Mutating a nanobody against a filarial dynein light chain

Our starting design is a nanobody that sits against the helices of dynein light chain from Filarioidea, using all three CDR loops and part of its framework. Every structure and binding effect we discuss is computed, not measured.

The target sequence: MFNRQPFSQLRRQSRRWHNSSKKSRPPEITIRSTDFNEQLQEVVKENVKQAMNRCSTENEVASFLKRKFDELEGPCWNCIVGRNFGSHVECTSYIHLIYCKISVILYKID

The starting nanobody: QVQLQESGGGLVQPGGSLRLSCAASGRLRKPLTLSWFRQAPGKEREFVAVALWIDNTAFYADSVQGRFTVSRDDAKNTVYLQMNSLKPEDTAVYYCAIGDRVSARRLRDYWGQGTQVTVSA

Structure prediction before any mutation:
Amino acid sequence: MFNRQPFSQLRRQSRRWHNSSKKSRPPEITIRSTDFNEQLQEVVKENVKQAMNRCSTENEVASFLKRKFDELEGPCWNCIVGRNFGSHVECTSYIHLIYCKISVILYKID
Amino acid sequence: QVQLQESGGGLVQPGGSLRLSCAASGRLRKPLTLSWFRQAPGKEREFVAVALWIDNTAFYADSVQGRFTVSRDDAKNTVYLQMNSLKPEDTAVYYCAIGDRVSARRLRDYWGQGTQVTVSA
Repeated sequence: MFNRQPFSQLRRQSRRWHNSSKKSRPPEITIRSTDFNEQLQEVVKENVKQAMNRCSTENEVASFLKRKFDELEGPCWNCIVGRNFGSHVECTSYIHLIYCKISVILYKID
Repeated sequence: QVQLQESGGGLVQPGGSLRLSCAASGRLRKPLTLSWFRQAPGKEREFVAVALWIDNTAFYADSVQGRFTVSRDDAKNTVYLQMNSLKPEDTAVYYCAIGDRVSARRLRDYWGQGTQVTVSA
């Protein structure tokens, strides 16, 4: 158990993930590129908020979003969540958004 | 051709309730979403609510959460927005929309013409 420092570690971790707290206002979801219509974009935004509130890691957020969209439109959706990465995917349908400097790419391949 | 027609708007006092209806005509291929948006004068259209066609899971803008409820009556091909505890800030033209998966790559939105809701004493 190295570097177990309670308050500074908790505040730092909380600031990174939970600083965009549930009731403070930044509607910080920015749509970068998508072929979704306006209605489906709102569905994604709400699911991203739920994922960020419920999940602790980027991998959990990706799994959460993928599963929600498999339920909505059928398999197989894919999701990549992270900060600074490049990507290039061939896909049938997709959305790329930024939330609190975290990039989310949700896409489907036929 | 799918056409949507809203109704049920009107003038109501603060704290009152209204139920908006959105009648759909025509054939949808694979409907995914039904939603309500609103636009106040001089402002951009803003999201109010969306429900998933498959299971009626609904999401709401923070400003209306707990006061508005979306529902659907498939027998009447009609979508509803129940608006309770109305505030002057809810004054706007309300639009319904249905999102339809018309092909593997194309989603299509169908929009109604809007119905005016005015909340004032």

We number each chain sequentially, without an antibody scheme. Binder Thr33, Ser35, Ala97, Gly99 and Asp109 gather around target Gln39, while binder Val50 and Leu52 cover target Val43. Binder Arg45 and Arg101 form salt bridges with target Glu38 and Glu73, respectively. Each round mutates the current lead, meaning the best nanobody so far, and only improvements carry forward.

1. We begin with p.Leu34Ile, p.Leu52Ile, p.Arg101Lys and p.Leu107Phe. In CDR1, Leu34 grazes target Gln39; in CDR2, Leu52 rests on target Val43 and Leu72; in CDR3, Arg101 pairs with target Glu73 and Leu107 covers target Asn37 and Leu40. Assuming the binder acquires these mutations, the complex is predicted to be less stable. The new residues keep the same partners, so the contacts leave the loss unexplained.

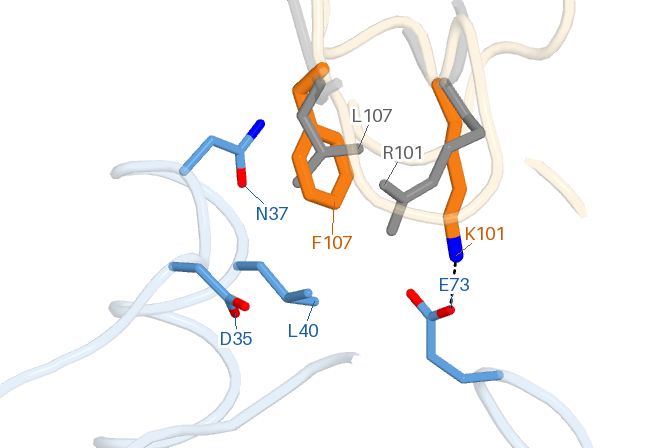
Here are p.Leu107Phe and p.Arg101Lys near target Asn37, Leu40 and Glu73, with the old binder laid onto the new pose, old side chains gray, new ones orange and target residues blue. The close-ups each come from a single predicted structure, whose polar contacts are dashed; the text goes by what most predictions agree on, which may be fewer bonds.

2. Next, p.Arg101Tyr and p.Leu107Phe replace the CDR3 arginine bridging to target Glu73 and the leucine against target Asn37 and Leu40. In our computational screen, the pair is predicted to weaken binding. Phenylalanine keeps the packing partners, but uncharged tyrosine only skims Glu73. The lost bridge may matter, as may the bulkier phenylalanine shared with round 1.

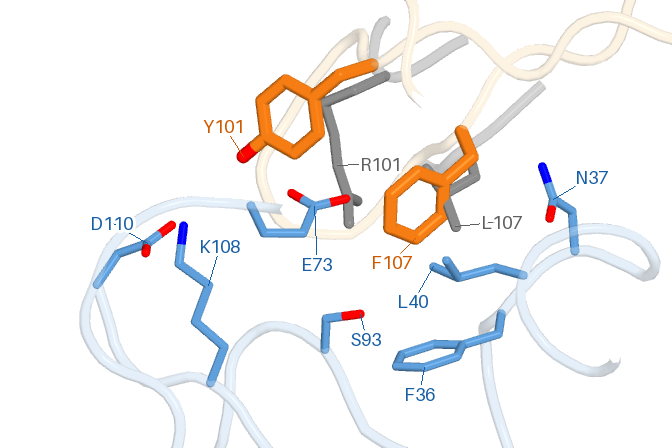
We see p.Leu107Phe and p.Arg101Tyr with target Asn37, Leu40 and Glu73.

3. Now take p.Leu34His, p.Ser35Asp, p.Ala97Leu and p.Asp109Asn. All four original residues touch target Gln39; Ser35 hydrogen-bonds to it, and Asp109 bonds to both it and target Asn37. The predicted outcome for engagement of the target is a large loss. No reliable pose emerges, though added charge and bulk plausibly disrupt the space around the glutamine.

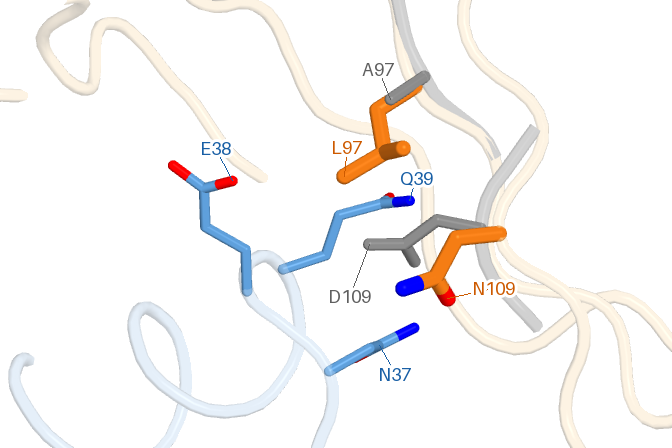
The variant, laid onto the earlier pose, shows p.Asp109Asn and p.Ala97Leu near target Asn37, Glu38 and Gln39.

4. With p.Thr33Leu in CDR1 and p.Gly99Leu in CDR3, we replace residues that hydrogen-bond to target Gln39, the glycine through its backbone. Where these mutations are made, predicted affinity climbs, and this becomes the current lead. Leu33 packs against target Gln39, Leu40 and Val43, and Leu99 against target Asn37 and Leu40. Binder Leu107 loosens its contacts, while Arg105 leaves target Thr92 to pair with target Asp110. Burying nonpolar surface probably outweighs the lost hydrogen bonds, though we cannot credit either leucine alone.

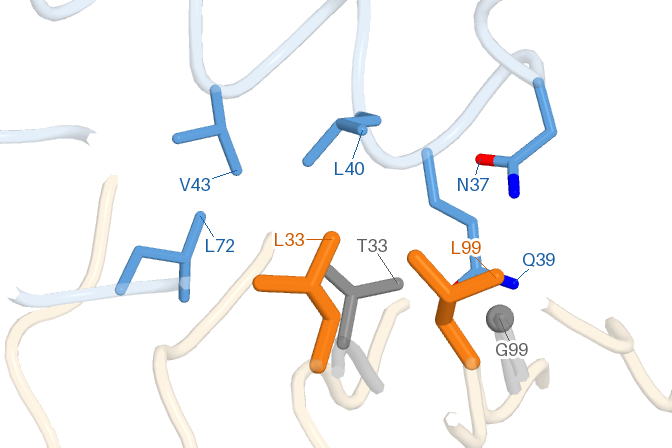
Target Asn37, Gln39, Leu40 and Val43 appear with p.Thr33Leu and p.Gly99Leu.

5. Consider p.Leu52Ile and p.Ala104Ser. Leu52 lies against target Val43, and CDR3 Ala104 has no steady partner. Assuming the binder acquires both, we expect a complex about as stable as before. Ile52 brushes target Leu72 and Ser104 brushes target Asp110. The bridge from binder Arg105 to Asp110 disappears, suggesting it contributes little.

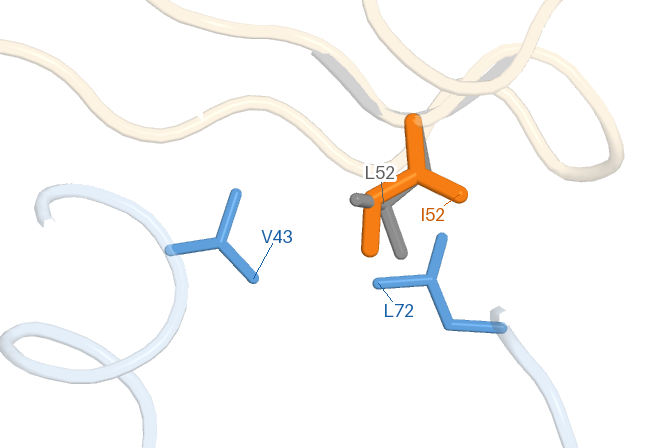
This is p.Leu52Ile beside target Val43 and Leu72.

6. The mutations p.Ser35Gly and p.Ile98Leu alter the CDR1 serine bonded to target Gln39 and a CDR3 isoleucine that just reaches it. Our screen predicts much weaker binding. Both replacements only graze Gln39, and the Arg105 bridge to target Asp110 goes. Losing serine's hydroxyl is a likely cause, although the change at 98 may contribute.

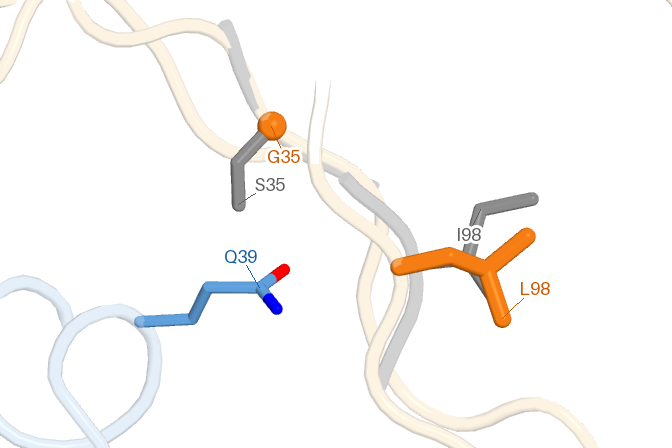
Target Gln39 is drawn with p.Ser35Gly and p.Ile98Leu.

7. We combine p.Ile54Tyr, p.Phe59Leu, p.Ile98His and p.Leu107Glu. CDR2 Phe59 leans on target Glu46. The others touch lightly: Ile54 at target Glu71, Ile98 at target Gln39, and Leu107 at target Asn37, Leu40 and Glu73. The computed outcome for engagement is a large loss. Without a dependable pose we can only speculate that removing the ring costs packing, or that the new glutamate repels this acidic surface.

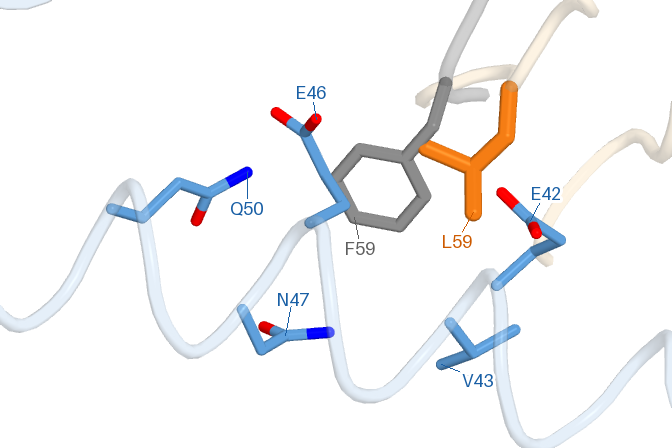
We see p.Phe59Leu with target Glu42, Val43 and Glu46.

8. Now p.Ser35Thr and p.Ala97Glu enlarge two small residues nestled against target Gln39, the serine with a hydrogen bond. Where both are made, modelled affinity falls sharply. The nanobody adopts a different pose, with Thr35 touching Gln39 without that bond and Glu97 bonding to target Asn37. The original arrangement probably lacks room for this pair.

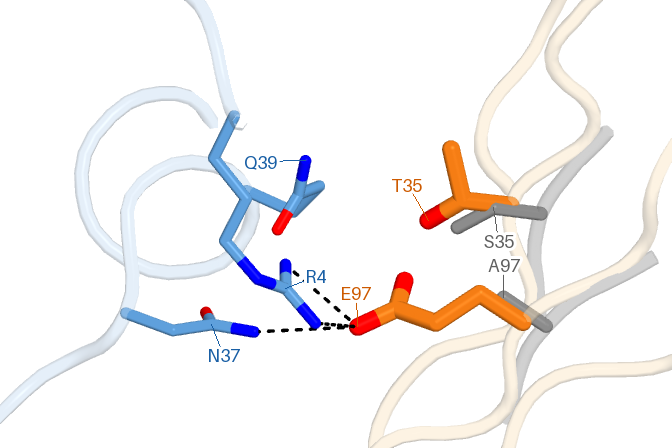
With the old binder laid onto the new pose, p.Ala97Glu and p.Ser35Thr appear near target Arg4, Asn37 and Gln39.

9. Next come p.Leu32Ile, p.Leu33Thr, p.Ile54Glu and p.Arg105Lys. Leu32 meets target Glu73, Leu33 spans target Gln39, Leu40 and Val43, Ile54 skims target Glu71, and Arg105 pairs with target Asp110. Assuming the binder acquires all four, the modelled complex will be far less stable. The pose shifts: positions 32, 33 and 54 disengage, Lys105 bonds to the backbone of target Thr92, and binder Ser35 releases Gln39. Losing Leu33's packing and placing an acid near Glu71 could both contribute.

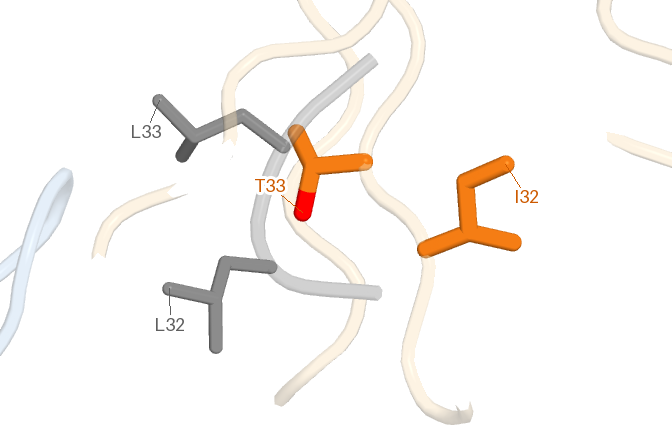
The old binder is laid onto the new pose for p.Leu33Thr and p.Leu32Ile, with no target residue near enough to draw.

10. In CDR3, p.Arg101Asn and p.Arg105Asn replace the arginines paired with target Glu73 and Asp110. In our screen, this is predicted to leave binding essentially unchanged. Asn101 has no steady partner, Asn105 grazes target Lys108 and Asp110, and binder Leu52 eases off target Val43. These salt bridges seem dispensable, perhaps because water competes well for the charges.

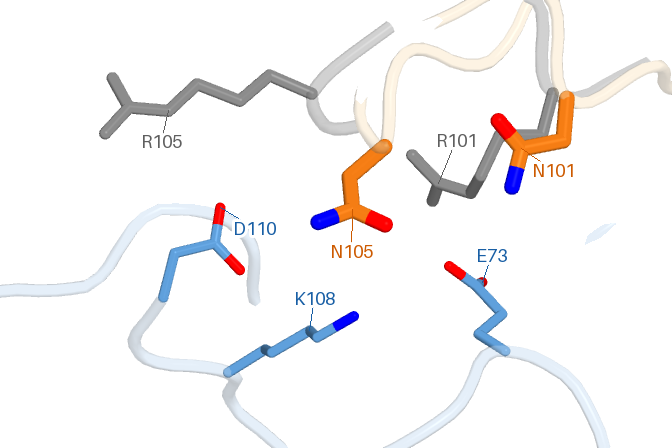
Here are p.Arg105Asn and p.Arg101Asn with target Glu73, Lys108 and Asp110.

11. Turning to CDR2, we have p.Leu52Ile, p.Trp53Val, p.Ile54Val and p.Ala58Ile. Leu52 rests on target Val43, Ile54 brushes target Glu71, and the other two make no lasting contact. The predicted outcome for engagement is an improvement, so all four join the current lead. Ile52 lightly touches target Val43 and Leu72, Val54 skims target Glu71 and Leu72, and positions 53 and 58 stay clear. Binder Asp55 approaches the like-charged Glu71, and Arg105 loses its bridge. These contacts do not explain the gain; loop shape might.

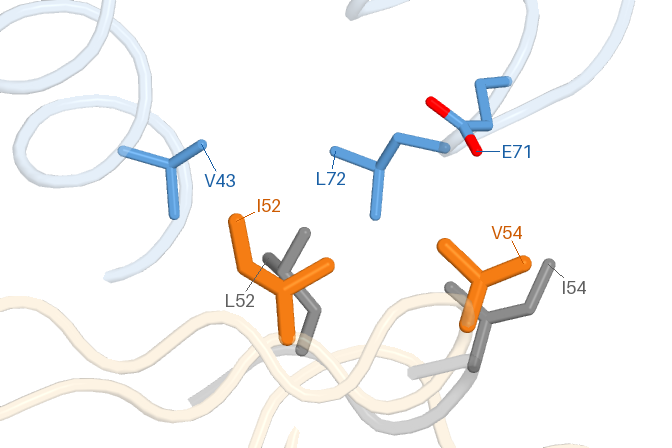
Target Val43, Glu71 and Leu72 accompany p.Leu52Ile and p.Ile54Val.

12. Take p.Ser35Glu, p.Phe59Tyr, p.Ile98Lys and p.Leu99Ile. Ser35 bonds to target Gln39, which Ile98 grazes, while Phe59 and Leu99 lie on target Glu46 and Leu40, respectively. Where these are made, expected affinity drops steeply. No trustworthy pose results. Long, charged side chains may be hard to accommodate around Gln39.

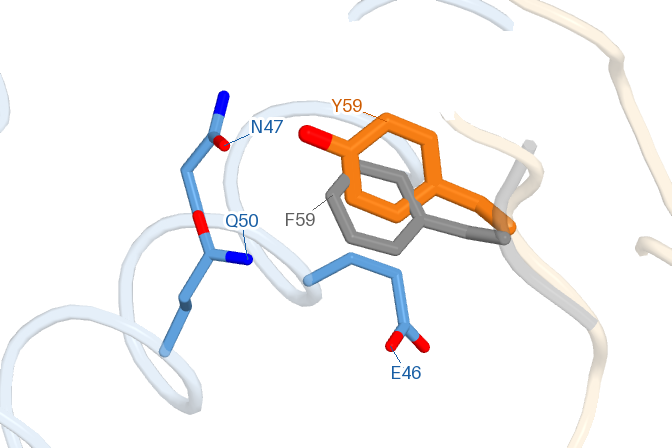
Laid onto the earlier pose, the variant shows p.Phe59Tyr near target Glu46, Asn47 and Gln50.

13. With p.Asn56Gly and p.Arg105Gly, we remove a CDR2 side chain with no steady partner and a CDR3 side chain that just reaches target Asp110. Assuming the binder acquires both, the complex is predicted to stay about as stable. Neither glycine engages the target, and binder Arg101 gains a hydrogen bond to the backbone of target Glu73. The removed side chains apparently add little.

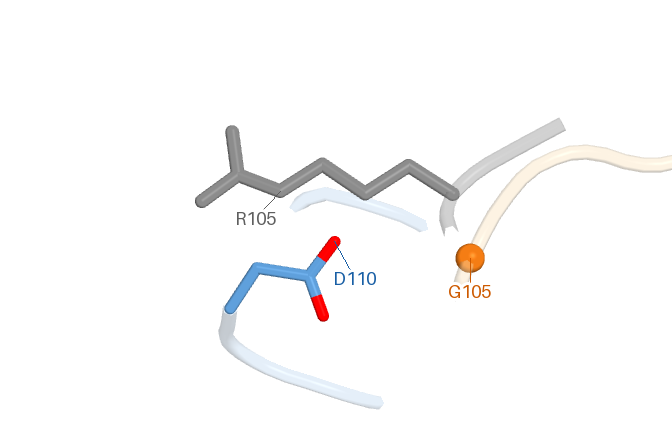
This is p.Arg105Gly with target Asp110.

14. Now we apply p.Leu32Tyr, p.Ser35Asp, p.Ala97Gly and p.Leu99Val. Leu32 brushes target Leu72 and Glu73, Ser35 and Ala97 hold target Gln39, and Leu99 covers target Leu40. Our screen predicts greatly weakened binding. The pose is too uncertain to read, but aspartate at 35 is a suspect, as in round 3, and the smaller residues at 97 and 99 may leave gaps.

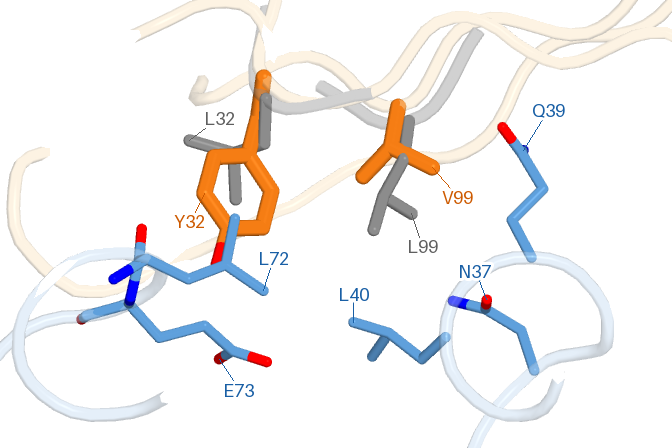
The variant, placed on the earlier pose, shows p.Leu99Val and p.Leu32Tyr near target Leu40, Leu72 and Glu73.

15. Consider p.Leu32Val, p.Ser35Arg, p.Arg101Gly and p.Arg105Pro. Ser35 bonds to target Gln39 and Arg101 to target Glu73; Leu32 skims target Leu72 and Glu73, and Arg105 skims target Asp110. The modelled outcome for engagement is a large loss. There is no convincing pose. Arginine probably overfills the serine's space, while glycine and proline could reshape CDR3.

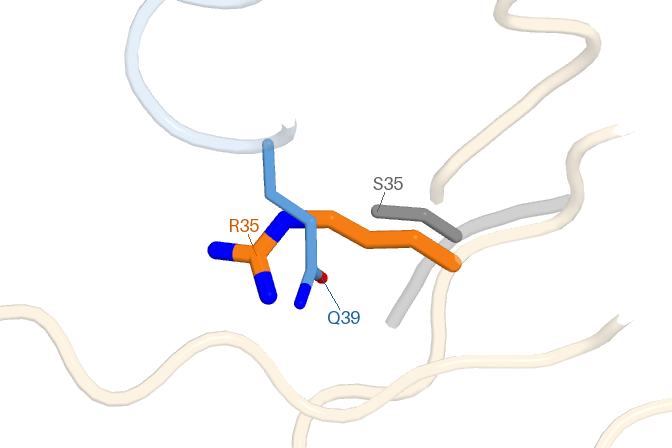
We see p.Ser35Arg beside target Gln39, with the variant laid onto the earlier pose.

16. Next are p.Lys30Asn, p.Leu33Thr, p.Val54Ile and p.Leu99Gly. CDR1 Lys30 has no steady partner, and Val54 grazes target Glu71 and Leu72. Both leucines cover target Leu40, with Leu33 also reaching target Gln39 and Val43. Where these mutations are made, predicted affinity falls a long way. Thr33 and Gly99 regain their bonds to Gln39, binder Asp109 bonds to target Asn37 again, Asn30 stays clear and Ile54 brushes Glu71. We infer that the restored hydrogen bonds cannot replace the leucines' nonpolar packing.

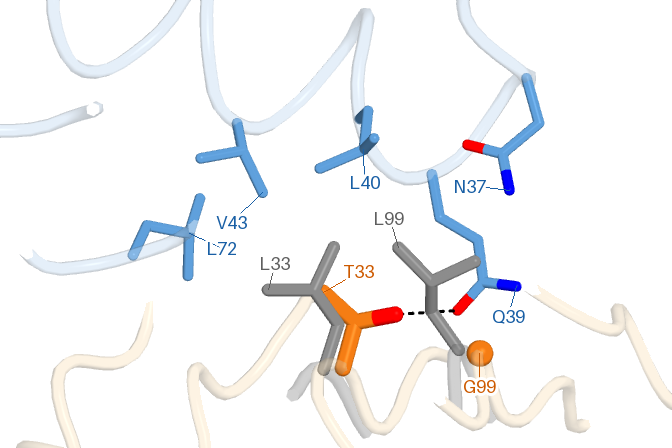
Here are p.Leu33Thr and p.Leu99Gly with target Asn37, Gln39, Leu40 and Val43.

17. We move to p.Lys30Arg, p.Leu34Met, p.Ile52Val and p.Arg105Gly. Lys30 and Leu34 lack steady contacts, Ile52 skims target Val43 and Leu72, and Arg105 skims target Asp110. Assuming the binder acquires this set, computed stability stays about the same. Val52 keeps the light contacts, Met34 grazes target Gln39, and Arg30 and Gly105 stand clear. Binder Arg101 again bonds to the backbone of target Glu73. These positions seem peripheral enough to tolerate such changes.

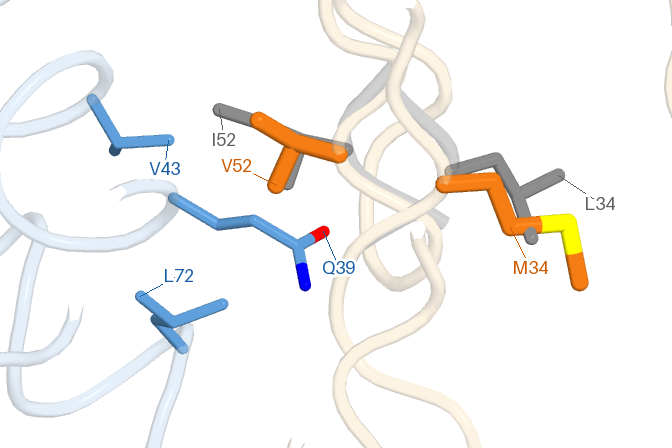
Target Gln39, Val43 and Leu72 appear with p.Ile52Val and p.Leu34Met.

18. The pair p.Asp55Lys and p.Ala97Thr changes a CDR2 acid close to target Glu71 and the CDR3 alanine against target Gln39. In our screen, it is predicted to weaken binding severely. Yet Lys55 makes a salt bridge with Glu71, and Thr97 packs against Gln39 and hydrogen-bonds to it. These attractive contacts do not account for the loss; one possibility is that branched threonine crowds a site suited to alanine.

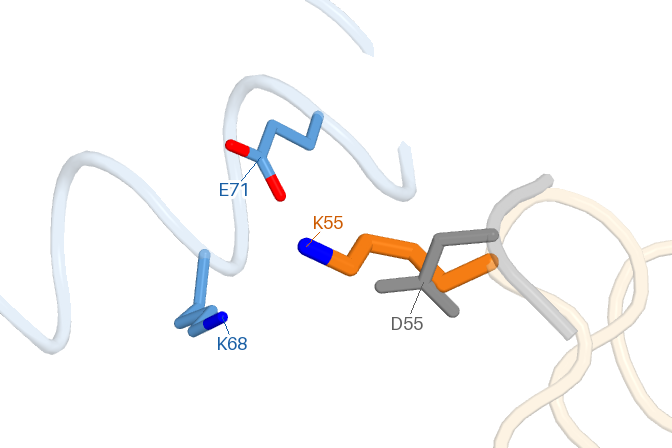
This is p.Asp55Lys near target Lys68 and Glu71.

19. Now take p.Val50Ala, p.Asp55Tyr, p.Ile98Asn and p.Asp109Ser. CDR2 Val50 sits on target Val43, Asp55 lies near target Glu71, Ile98 brushes target Gln39, and Asp109 brushes target Asn37 and Gln39. The predicted outcome for engagement is a large loss. No pose is reliable. Trimming Val50 may uncover Val43, and a polar residue at 98 may unsettle the base of CDR3.

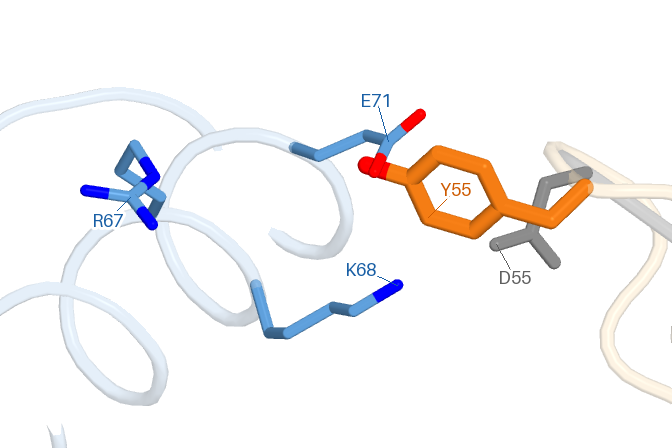
Laid onto the earlier pose, the variant shows p.Asp55Tyr near target Arg67, Lys68 and Glu71.

The best design overall is the one from round 11, predicted to bind far better than the start. It carries p.Thr33Leu and p.Gly99Leu from round 4, plus p.Leu52Ile, p.Trp53Val, p.Ile54Val and p.Ala58Ile.

Its sequence: QVQLQESGGGLVQPGGSLRLSCAASGRLRKPLLLSWFRQAPGKEREFVAVAIVVDNTIFYADSVQGRFTVSRDDAKNTVYLQMNSLKPEDTAVYYCAILDRVSARRLRDYWGQGTQVTVSA

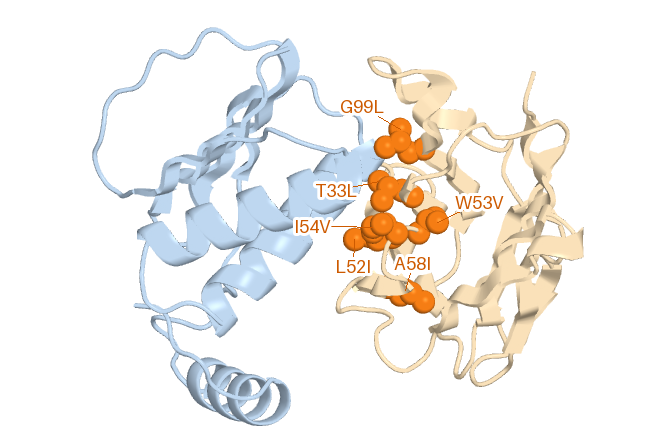
The whole final complex shows the target in pale blue, the binder in pale orange and the side chains that differ from the start as orange spheres.

So what does this target want? The predictions favor a snug site for target Gln39, with nonpolar cover over neighboring Leu40 and Val43. On the binder, that means a small hydrogen-bonding serine at 35, a compact alanine at 97, leucines at 33 and 99, and valine at 50. Around them, the binder's aromatic Phe37, Phe47, Phe59 and Trp111 lie along target Glu38, Glu42 and Glu46, and binder Arg45 pairs with Glu38, although the framework contacts go untested. The CDR2 set of Ile52, Val53, Val54 and Ile58 is favored as a group, for unclear reasons.

The predictions disfavor charge or a change of size at binder positions 35 and 97, and trading the leucine pair back for hydrogen bonds. Replacing binder Phe59, Ile98 or Asp109 also warrants caution, though all these mutations come in company, so individual blame is uncertain. Salt bridges from binder positions 101 and 105 appear optional, and are probably not worth pursuing at the expense of the fit around target Gln39, Leu40 and Val43.